Designing a nanobody against a TerB family protein

A binder at this site has to cover aromatic and aliphatic side chains that lie among charged ones, on a surface made of helices and loops. The target was a tellurite resistance TerB family protein from Bacillota. All structures and changes in binding described here were computed, not measured.

Target sequence: PNQTDYTEWANQSKRKAQDLFNRYKSQDVLEAVVAACALVSMADGYLDATERQKMIEFVNSSEELRVFDSNKVIQRFNYFVSRIEADRMIGRAEAFRALGKIRSKPEIARLVARYCIAIGYADGNFDHNEMQMVSDVCRELGLNPGEFLS

Starting nanobody: DVQLVESGGGLVQPGGSLRLSCAASGRISSNNPMGWFRQAPGKAREFVVAIQNPIILNDAVSLEGRFTISRDNAKNTVYLQINSLRPEDTAVYYCASFRRINVLGPPSPEDADYWGQGTLVTVSS

Here is the predicted structure of the unmutated complex.
């Protein structure tokens, strides 16, 4: 009897996220989303081939990111992953710089932080490295980590 | 035999704050995720926030960081702090517990094992 209520809410939620990404769509927002995903995916410094493929599939299937060209989303995600693999300190700094560019847009920054949570939890465990990385991402976005982590 | 009991609802002015509580009893343990939904009159029930320590899942788009959840495992109780209240926050707020939650998307109400009866929050000037 409440199937219609859930479906309506779910559709509204997806539409709000799509509208937000569409309103703020820009190279900077695309960069921030994929940079955050790369940072959290590689919180322990490693991203094996299985995890990388799973992350690409997550990014590619996200309806909220459909406002962006999916090939470009995947290309930019792989870019940040590759930079962090090549030099963790420099690659992370580059990714954090991309996050800083959207600090002035708190609505989209919060959505980016939500995506980080989803990425970090994808394999069922959310360890200390992922917790710390999410906290760092939140701070770079100008957000309170306590909004997303207890 | 499982009960979720909400409290803390009431009438508040715009800009005010409220703290809702949800005490769990019975077979609900600290390992079960818990969270909050709300339903305004004539609207679909919507997800607000959930917690499965240390992760907080929220509706970041709609709620603008005004909603904070916390959990006291010793008391088997979750709390919802609502700040900067607006008239559109007027709703019945429902506590729920889950076997598991989907962190890749909004939790489904159908994944909830138990629901509280709800507590009304009214925001008016």
């Amino acid at each position: 009897p409440n199937q219609t209520d859930y479906t309506e809410w779910a559709n509204q939620s997806k539409r709000k996220a799509q509208d937000l990404f569409n309103r703020y769509k820009s190279q900077d927002v695309l960069e921030a989303v994929v940079a955050a995903c790369a940072l959290v995916s590689m919180a322990d410094g490693y991203l094996d081939a299985t995890e990388r493929q799973k992350m690409i599939e997550f990014v590619n299937s996200s309806e909220e990111l459909r406002v962006f060209d999916s090939n470009k989303v995947i290309q930019r995600f792989n870019y940040f992953v590759s930079r962090i693999e090549a030099d963790r300190m420099i690659g992370r700094a580059e990714a954090f710089r991309a996050l800083g560019k959207i600090r002035s847009k708190p609505e989209i920054a919060r959505l980016v932080a939500r995506y980080c949570i989803a990425i970090g939890y994808a394999d069922g465990n959310f360890d200390h490295n992922e917790m710390q990385m999410v906290s760092d991402v939140c701070r770079e976005l100008g957000l309170n980590p306590g909004e997303f982590l207890s | 035999d499982v009960q979720l009991v909400e409290s803390g609802g009431g009438l508040v002015q715009p800009g005010g704050s409220l703290r809702l509580s949800c005490a769990a009893s019975g077979r609900i343990s600290s390992n079960n995720p818990m969270g909050w939904f709300r339903q305004a009159p004539g609207k679909a029930r919507e997800f607000v926030v959930a917690i499965q320590n240390p992760i907080i899942l929220n509706d970041a788009v709609s709620l603008e960081g005004r909603f904070t959840i916390s959990r006291d495992n010793a008391k088997n109780t979750v709390y919802l702090q609502i700040n900067s209240l607006r008239p559109e926050d007027t709703a019945v707020y429902y506590c729920a517990s889950f076997r598991r939650i989907n962190v890749l998307g909004p939790p489904s109400p159908e994944d909830a094992d138990y629901w509280g009866q709800g507590t009304l929050v009214t925001v008016s000037s």

Numbering runs sequentially along each chain and follows no antibody scheme. In the starting model, the binder's CDR2 lay along target E147 to S150, while CDR3 reached target Y6, W9, A118 and Y121. A script chose the substitutions, all in the binder, and each variant was built on and compared with the running best, initially the starting nanobody.

Variant 1 was P54Y+I56V+N58R, in CDR2. P54 had touched target M131, and P54 and I56 had formed backbone hydrogen bonds with target S150 and F148, respectively. N58 had hydrogen-bonded to target R114 and E147. The variant came out far behind in the prediction. No reliable binding pose emerged, perhaps because the backbone pairing was disrupted.

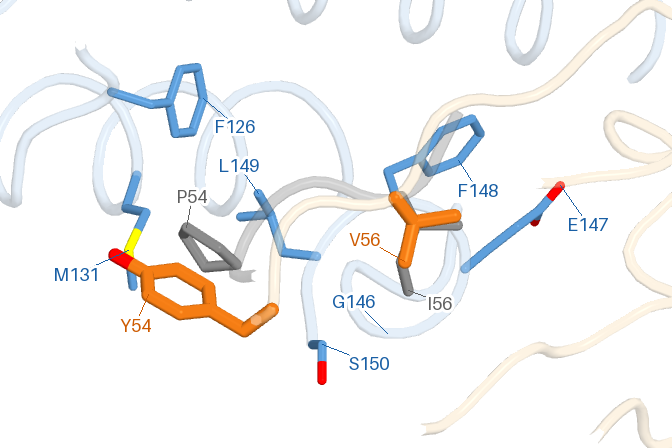
I56V and P54Y laid onto the earlier pose near target M131 and F148, with old side chains gray, new ones orange and target residues blue. The close-ups each come from a single predicted structure, whose polar contacts are dashed; the text counts only contacts that most of the models share.

Variant 2, L104F+S108R, changed CDR3, where L104 had rested against target F58 and A118, and S108 against target Y6. The prediction put it far behind. It could not be placed with confidence, and either larger side chain may have crowded the interface.

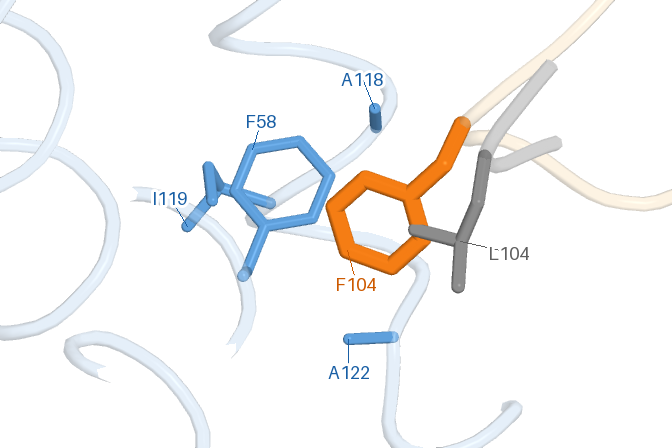
L104F laid onto the earlier pose, beside target F58 and A118.

Variant 3 combined N53A+I56L+S108P. N53 had grazed target S150, I56 had lain along target E147 to S150, and S108 had met target Y6. It came out about level and was not kept. In a shifted pose, L56 retained the backbone bond to target F148 and P108 met target W9, suggesting that another aliphatic residue could serve at binder position 56.

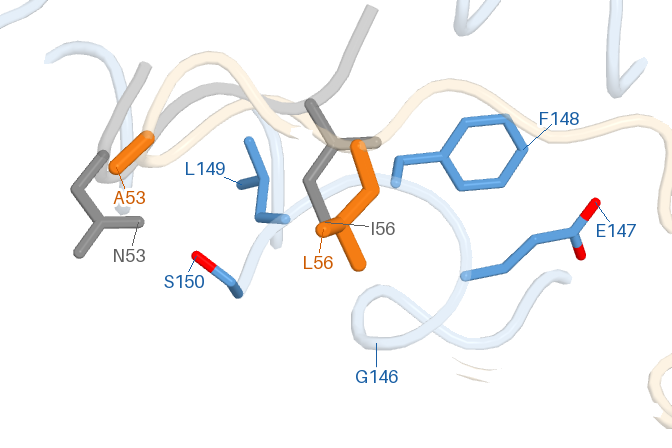
I56L and N53A along target G146 to S150.

Variant 4, N53Y+I56V, altered the same CDR2 neighbors of target E147 to S150. This pair fell behind in the prediction. V56 preserved the isoleucine's contacts, but the pose moved and binder I55 lost target F126. Y53 still only brushed target S150, so its ring apparently added little.

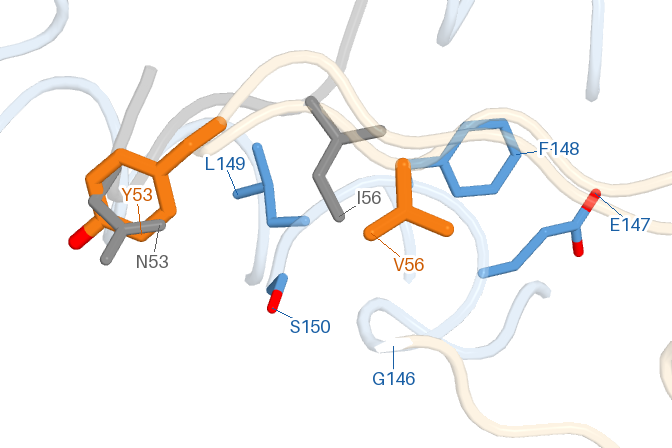
I56V and N53Y beside target F148, L149 and S150.

In variant 5, L57Y+P106S, the CDR2 leucine had lightly touched target R114 and I117, and the CDR3 proline had sat against target W9. It finished far behind, without a dependable pose. A bulky ring or the loss of proline's rigidity could have been responsible.

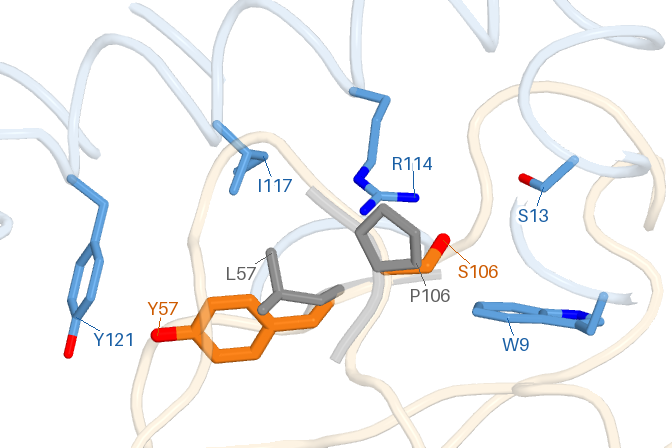
P106S and L57Y laid onto the earlier pose, near target W9, R114 and I117.

Variant 6, L57N+S108H, replaced that same leucine along with the serine beside target Y6. The prediction was essentially a tie, and the starting design stayed. N57 hydrogen-bonded to target R114, and H108 contacted target Y6 and W9. Contacts lost elsewhere, with target D5 and A17, may have offset these gains.

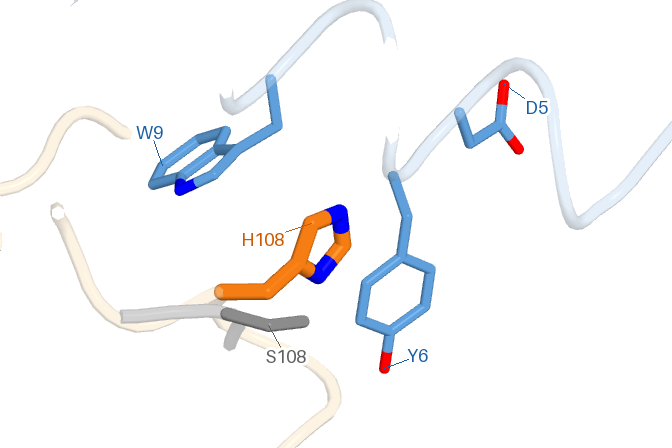
S108H near target Y6 and W9, with the old binder laid onto the new pose.

Variant 7 was I51N+L57W, at CDR2 positions that had only skimmed the target, I51 at S150 and L57 at R114 and I117. It came out far behind and had no credible pose. Together with variant 5, this hinted that binder position 57 accommodates large rings poorly, though neither ring was tested alone.

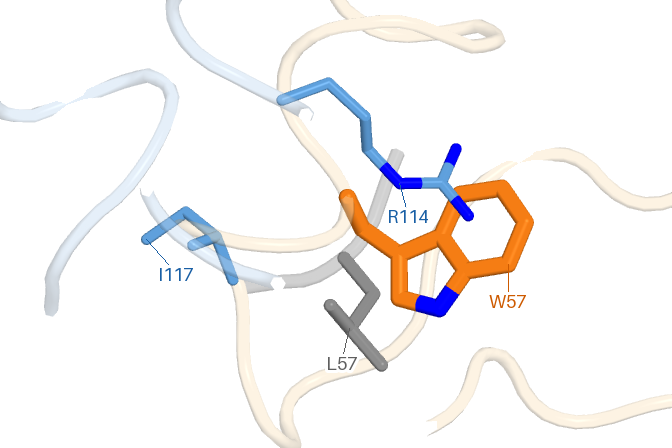
L57W laid onto the earlier pose, beside target R114 and I117.

Variant 8, L57I+G105P, changed a CDR2 leucine and a CDR3 glycine that had both grazed target R114. It came out ahead in the prediction and became the running best. I57 had no lasting target contact, and P105 only brushed target Y6, W9 and A10. The pose shifted, however, bringing binder V103 against target I117 and A118. Proline restricts the backbone and may have favored a useful loop shape, but its effect could not be separated from that of I57. Both substitutions were carried forward.

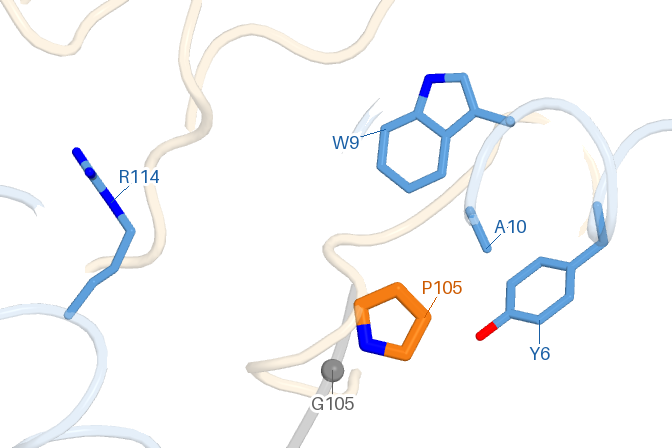
G105P with target Y6, W9, A10 and R114.

Variant 9 introduced N53P+I55V+P107V. In the running best, N53 hydrogen-bonded to target S150, I55 nestled against target I117, Y121 and F126, and P107 skimmed target W9. The variant landed far behind. P53 lost the hydrogen bond, while V55 kept the same partners with a smaller side chain. Either the missing bond or thinner packing could have contributed.

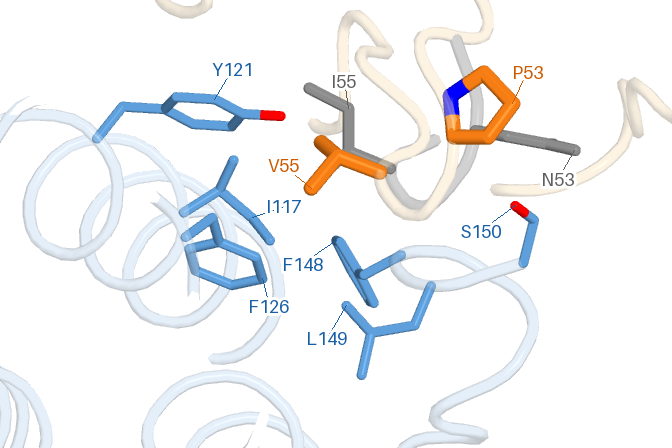
I55V and N53P with target I117, Y121, F126 and S150.

Variant 10, I56Y+D111W, replaced the isoleucine lying along target E147 to S150 and a CDR3 aspartate with no stable target partner. The prediction left it far behind, with no trustworthy pose. Tyrosine may have been too large to allow the backbone pairing with target F148.

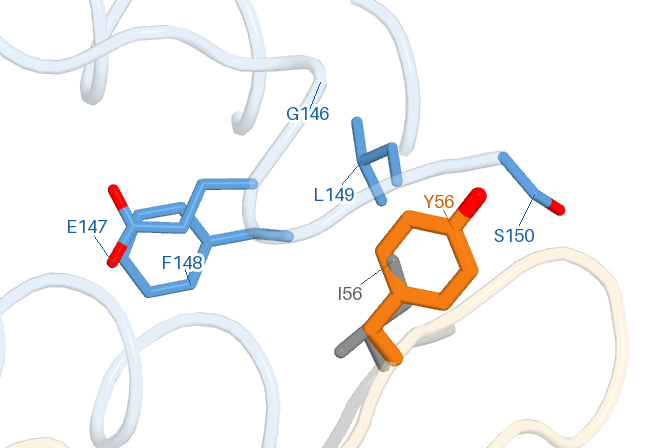
I56Y beside target G146 to S150.

Variant 11 was P54W+P107N+D111W. P54 had contacted target M131 and S150, P107 had grazed target W9, and D111 had no regular contact. It too came out far behind and could not be reliably positioned. As in variant 1, an aromatic residue had displaced P54, suggesting that the compact proline suits this spot.

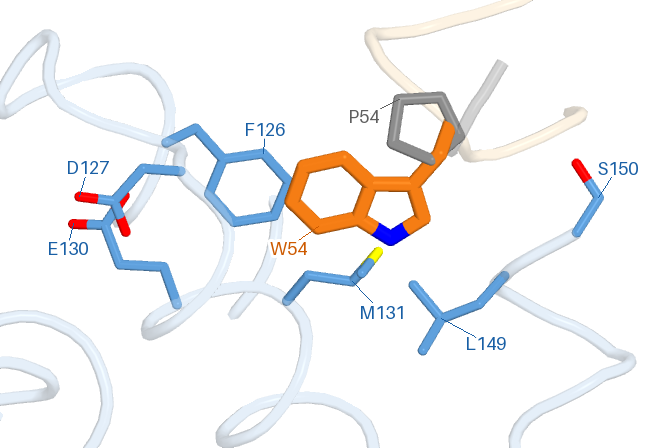
P54W near target F126, M131 and S150.

In variant 12, N58S+P105R, the asparagine had hydrogen-bonded to target R114 and E147, and the proline had lightly met target Y6, W9 and A10. The pair ended far behind the running best. Both new residues merely brushed target R114. Plausible costs were the lost hydrogen bonds, a looser CDR3 and a positive charge placed near another.

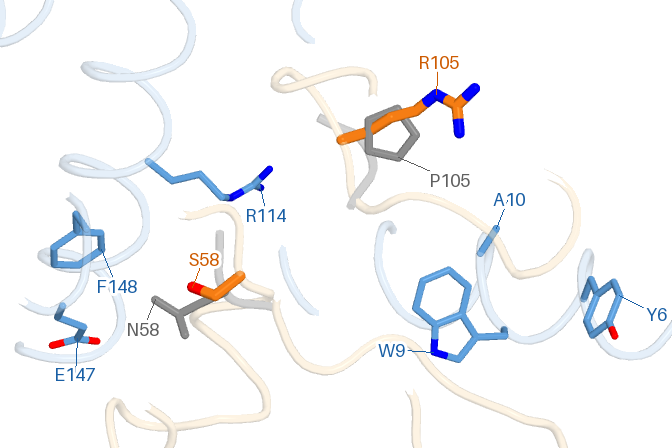
N58S and P105R with target W9, R114 and E147.

Variant 13, D59Q+D111W, replaced two aspartates: D59 in CDR2 had grazed target K16 and R114, while D111 lacked a steady partner. It came out behind in the prediction. Q59 skimmed target W9, and W111 settled against target Y6. Removing a negative charge near the target's basic residues may have outweighed the new packing. Since a pose survived here, D111W alone seemed unlikely to explain variants 10 and 11.

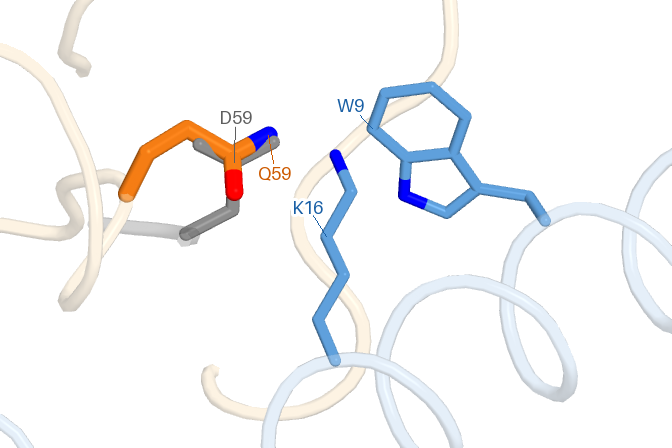
D59Q near target W9 and K16.

Variant 14, D59Y+I101Y, changed the same CDR2 aspartate and a CDR3 isoleucine in faint contact with target Y121. The prediction placed it far behind. With no convincing pose, there were no contacts to distinguish the effects of added bulk and lost charge.

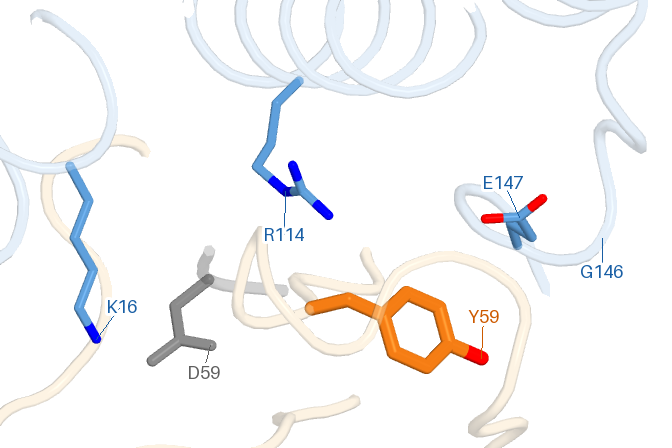
D59Y laid onto the earlier pose, near target K16, R114 and E147.

Variant 15 was D59G+P107S, at residues that had brushed the target, D59 at K16 and R114 and P107 at W9. It fell behind. S107 hydrogen-bonded to target Q12 and K16, but G59 had no persistent contact, the pose shifted, and binder N53 lost its bond to target S150. Greater loop flexibility or the missing charge may have cost more than the new bonds supplied.

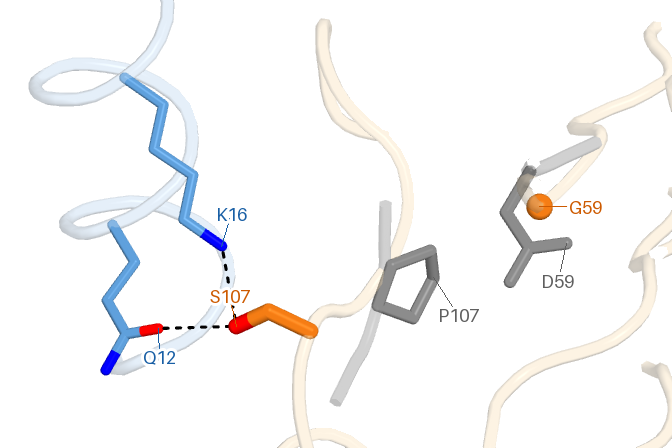
P107S and D59G near target Q12 and K16, with the old binder laid onto the new pose.

Variant 16, I55L+P105M, replaced the isoleucine against target I117, Y121 and F126 and the proline near target Y6, W9 and A10. It came out far behind in the prediction. L55 lost target I117, M105 grazed target Y6 and R114, and binder V103 lost target I117 and A118. Packing on this helix seemed sensitive to side-chain branching, loop shape or both.

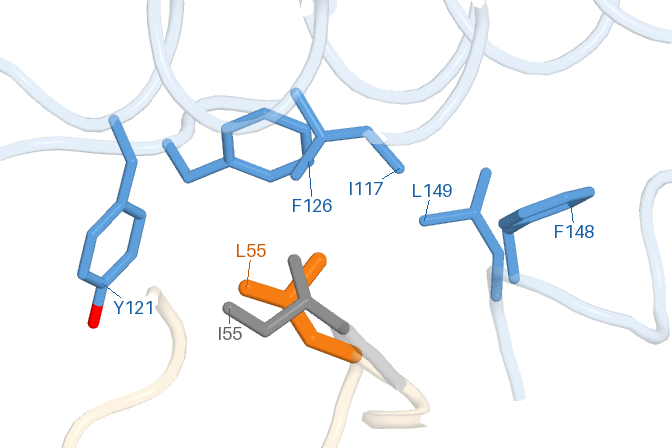
I55L with target I117, Y121 and F126.

Variant 17 combined L104I+S108G+E110F in CDR3. L104 had rested on target F58, Y115 and A118, S108 had met target W9, and E110 had scarcely reached target Y6. The prediction put it ahead, making it the running best with all three substitutions kept. F110 lay against target P1, D5 and Y6, while I104 retained target Y115 and A118 and G108 only skimmed target W9. Trading a carboxylate for a ring beside the target's aspartate and tyrosine plausibly helped, though that substitution was not isolated.

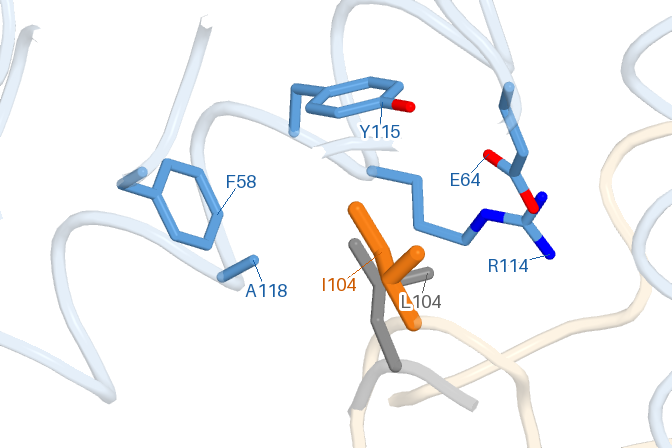
L104I with target F58, Y115 and A118.

Variant 18, F110L+D111G, replaced the phenylalanine against target P1, D5 and Y6 and the unengaged aspartate next to it. It came out behind. L110 kept target D5 and Y6 but lost P1, and binder V103 lost target Y121. Leucine may have covered the patch less fully, or glycine may have loosened the loop.

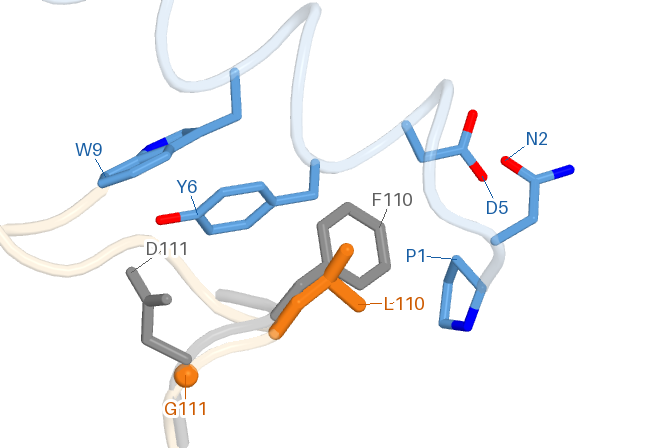
F110L and D111G near target P1, D5 and Y6.

The best design overall was variant 17, carrying L57I+L104I+G105P+S108G+E110F. It came out far ahead of the start in predicted binding, with moderate confidence in its modelled interface.

Final sequence: DVQLVESGGGLVQPGGSLRLSCAASGRISSNNPMGWFRQAPGKAREFVVAIQNPIIINDAVSLEGRFTISRDNAKNTVYLQINSLRPEDTAVYYCASFRRINVIPPPGPFDADYWGQGTLVTVSS

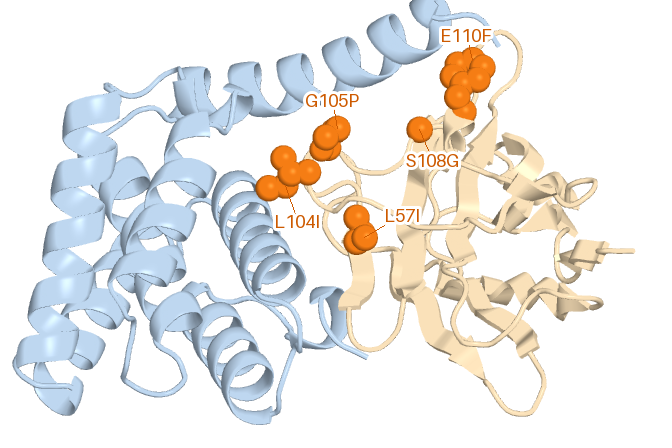
The final complex, with the target pale blue, the binder pale orange and side chains that differ from the start as orange spheres.

The predictions favored a CDR2 that paired its backbone with target F148 and S150, using a compact proline at binder position 54 and an aliphatic residue at 56. They favored isoleucine at 55 against target I117, Y121 and F126, and hydrogen-bonding asparagines at 53 and 58 facing target S150 and E147. In CDR3, the preferred design placed branched aliphatic residues at 103 and 104 against the target helix around A118, kept prolines at 105 to 107 and at 109, and set an aromatic ring at 110 against target P1, D5 and Y6.

The predictions argued against large aromatic residues at binder positions 54, 56 and 57, and against replacing binder I55, D59 or P105. Every variant contained several substitutions, so these preferences remain inferences. New hydrogen bonds did not ensure better predicted binding, whereas both variants that came out ahead added nonpolar contacts through CDR3 and left binder residues 53 to 56 unchanged.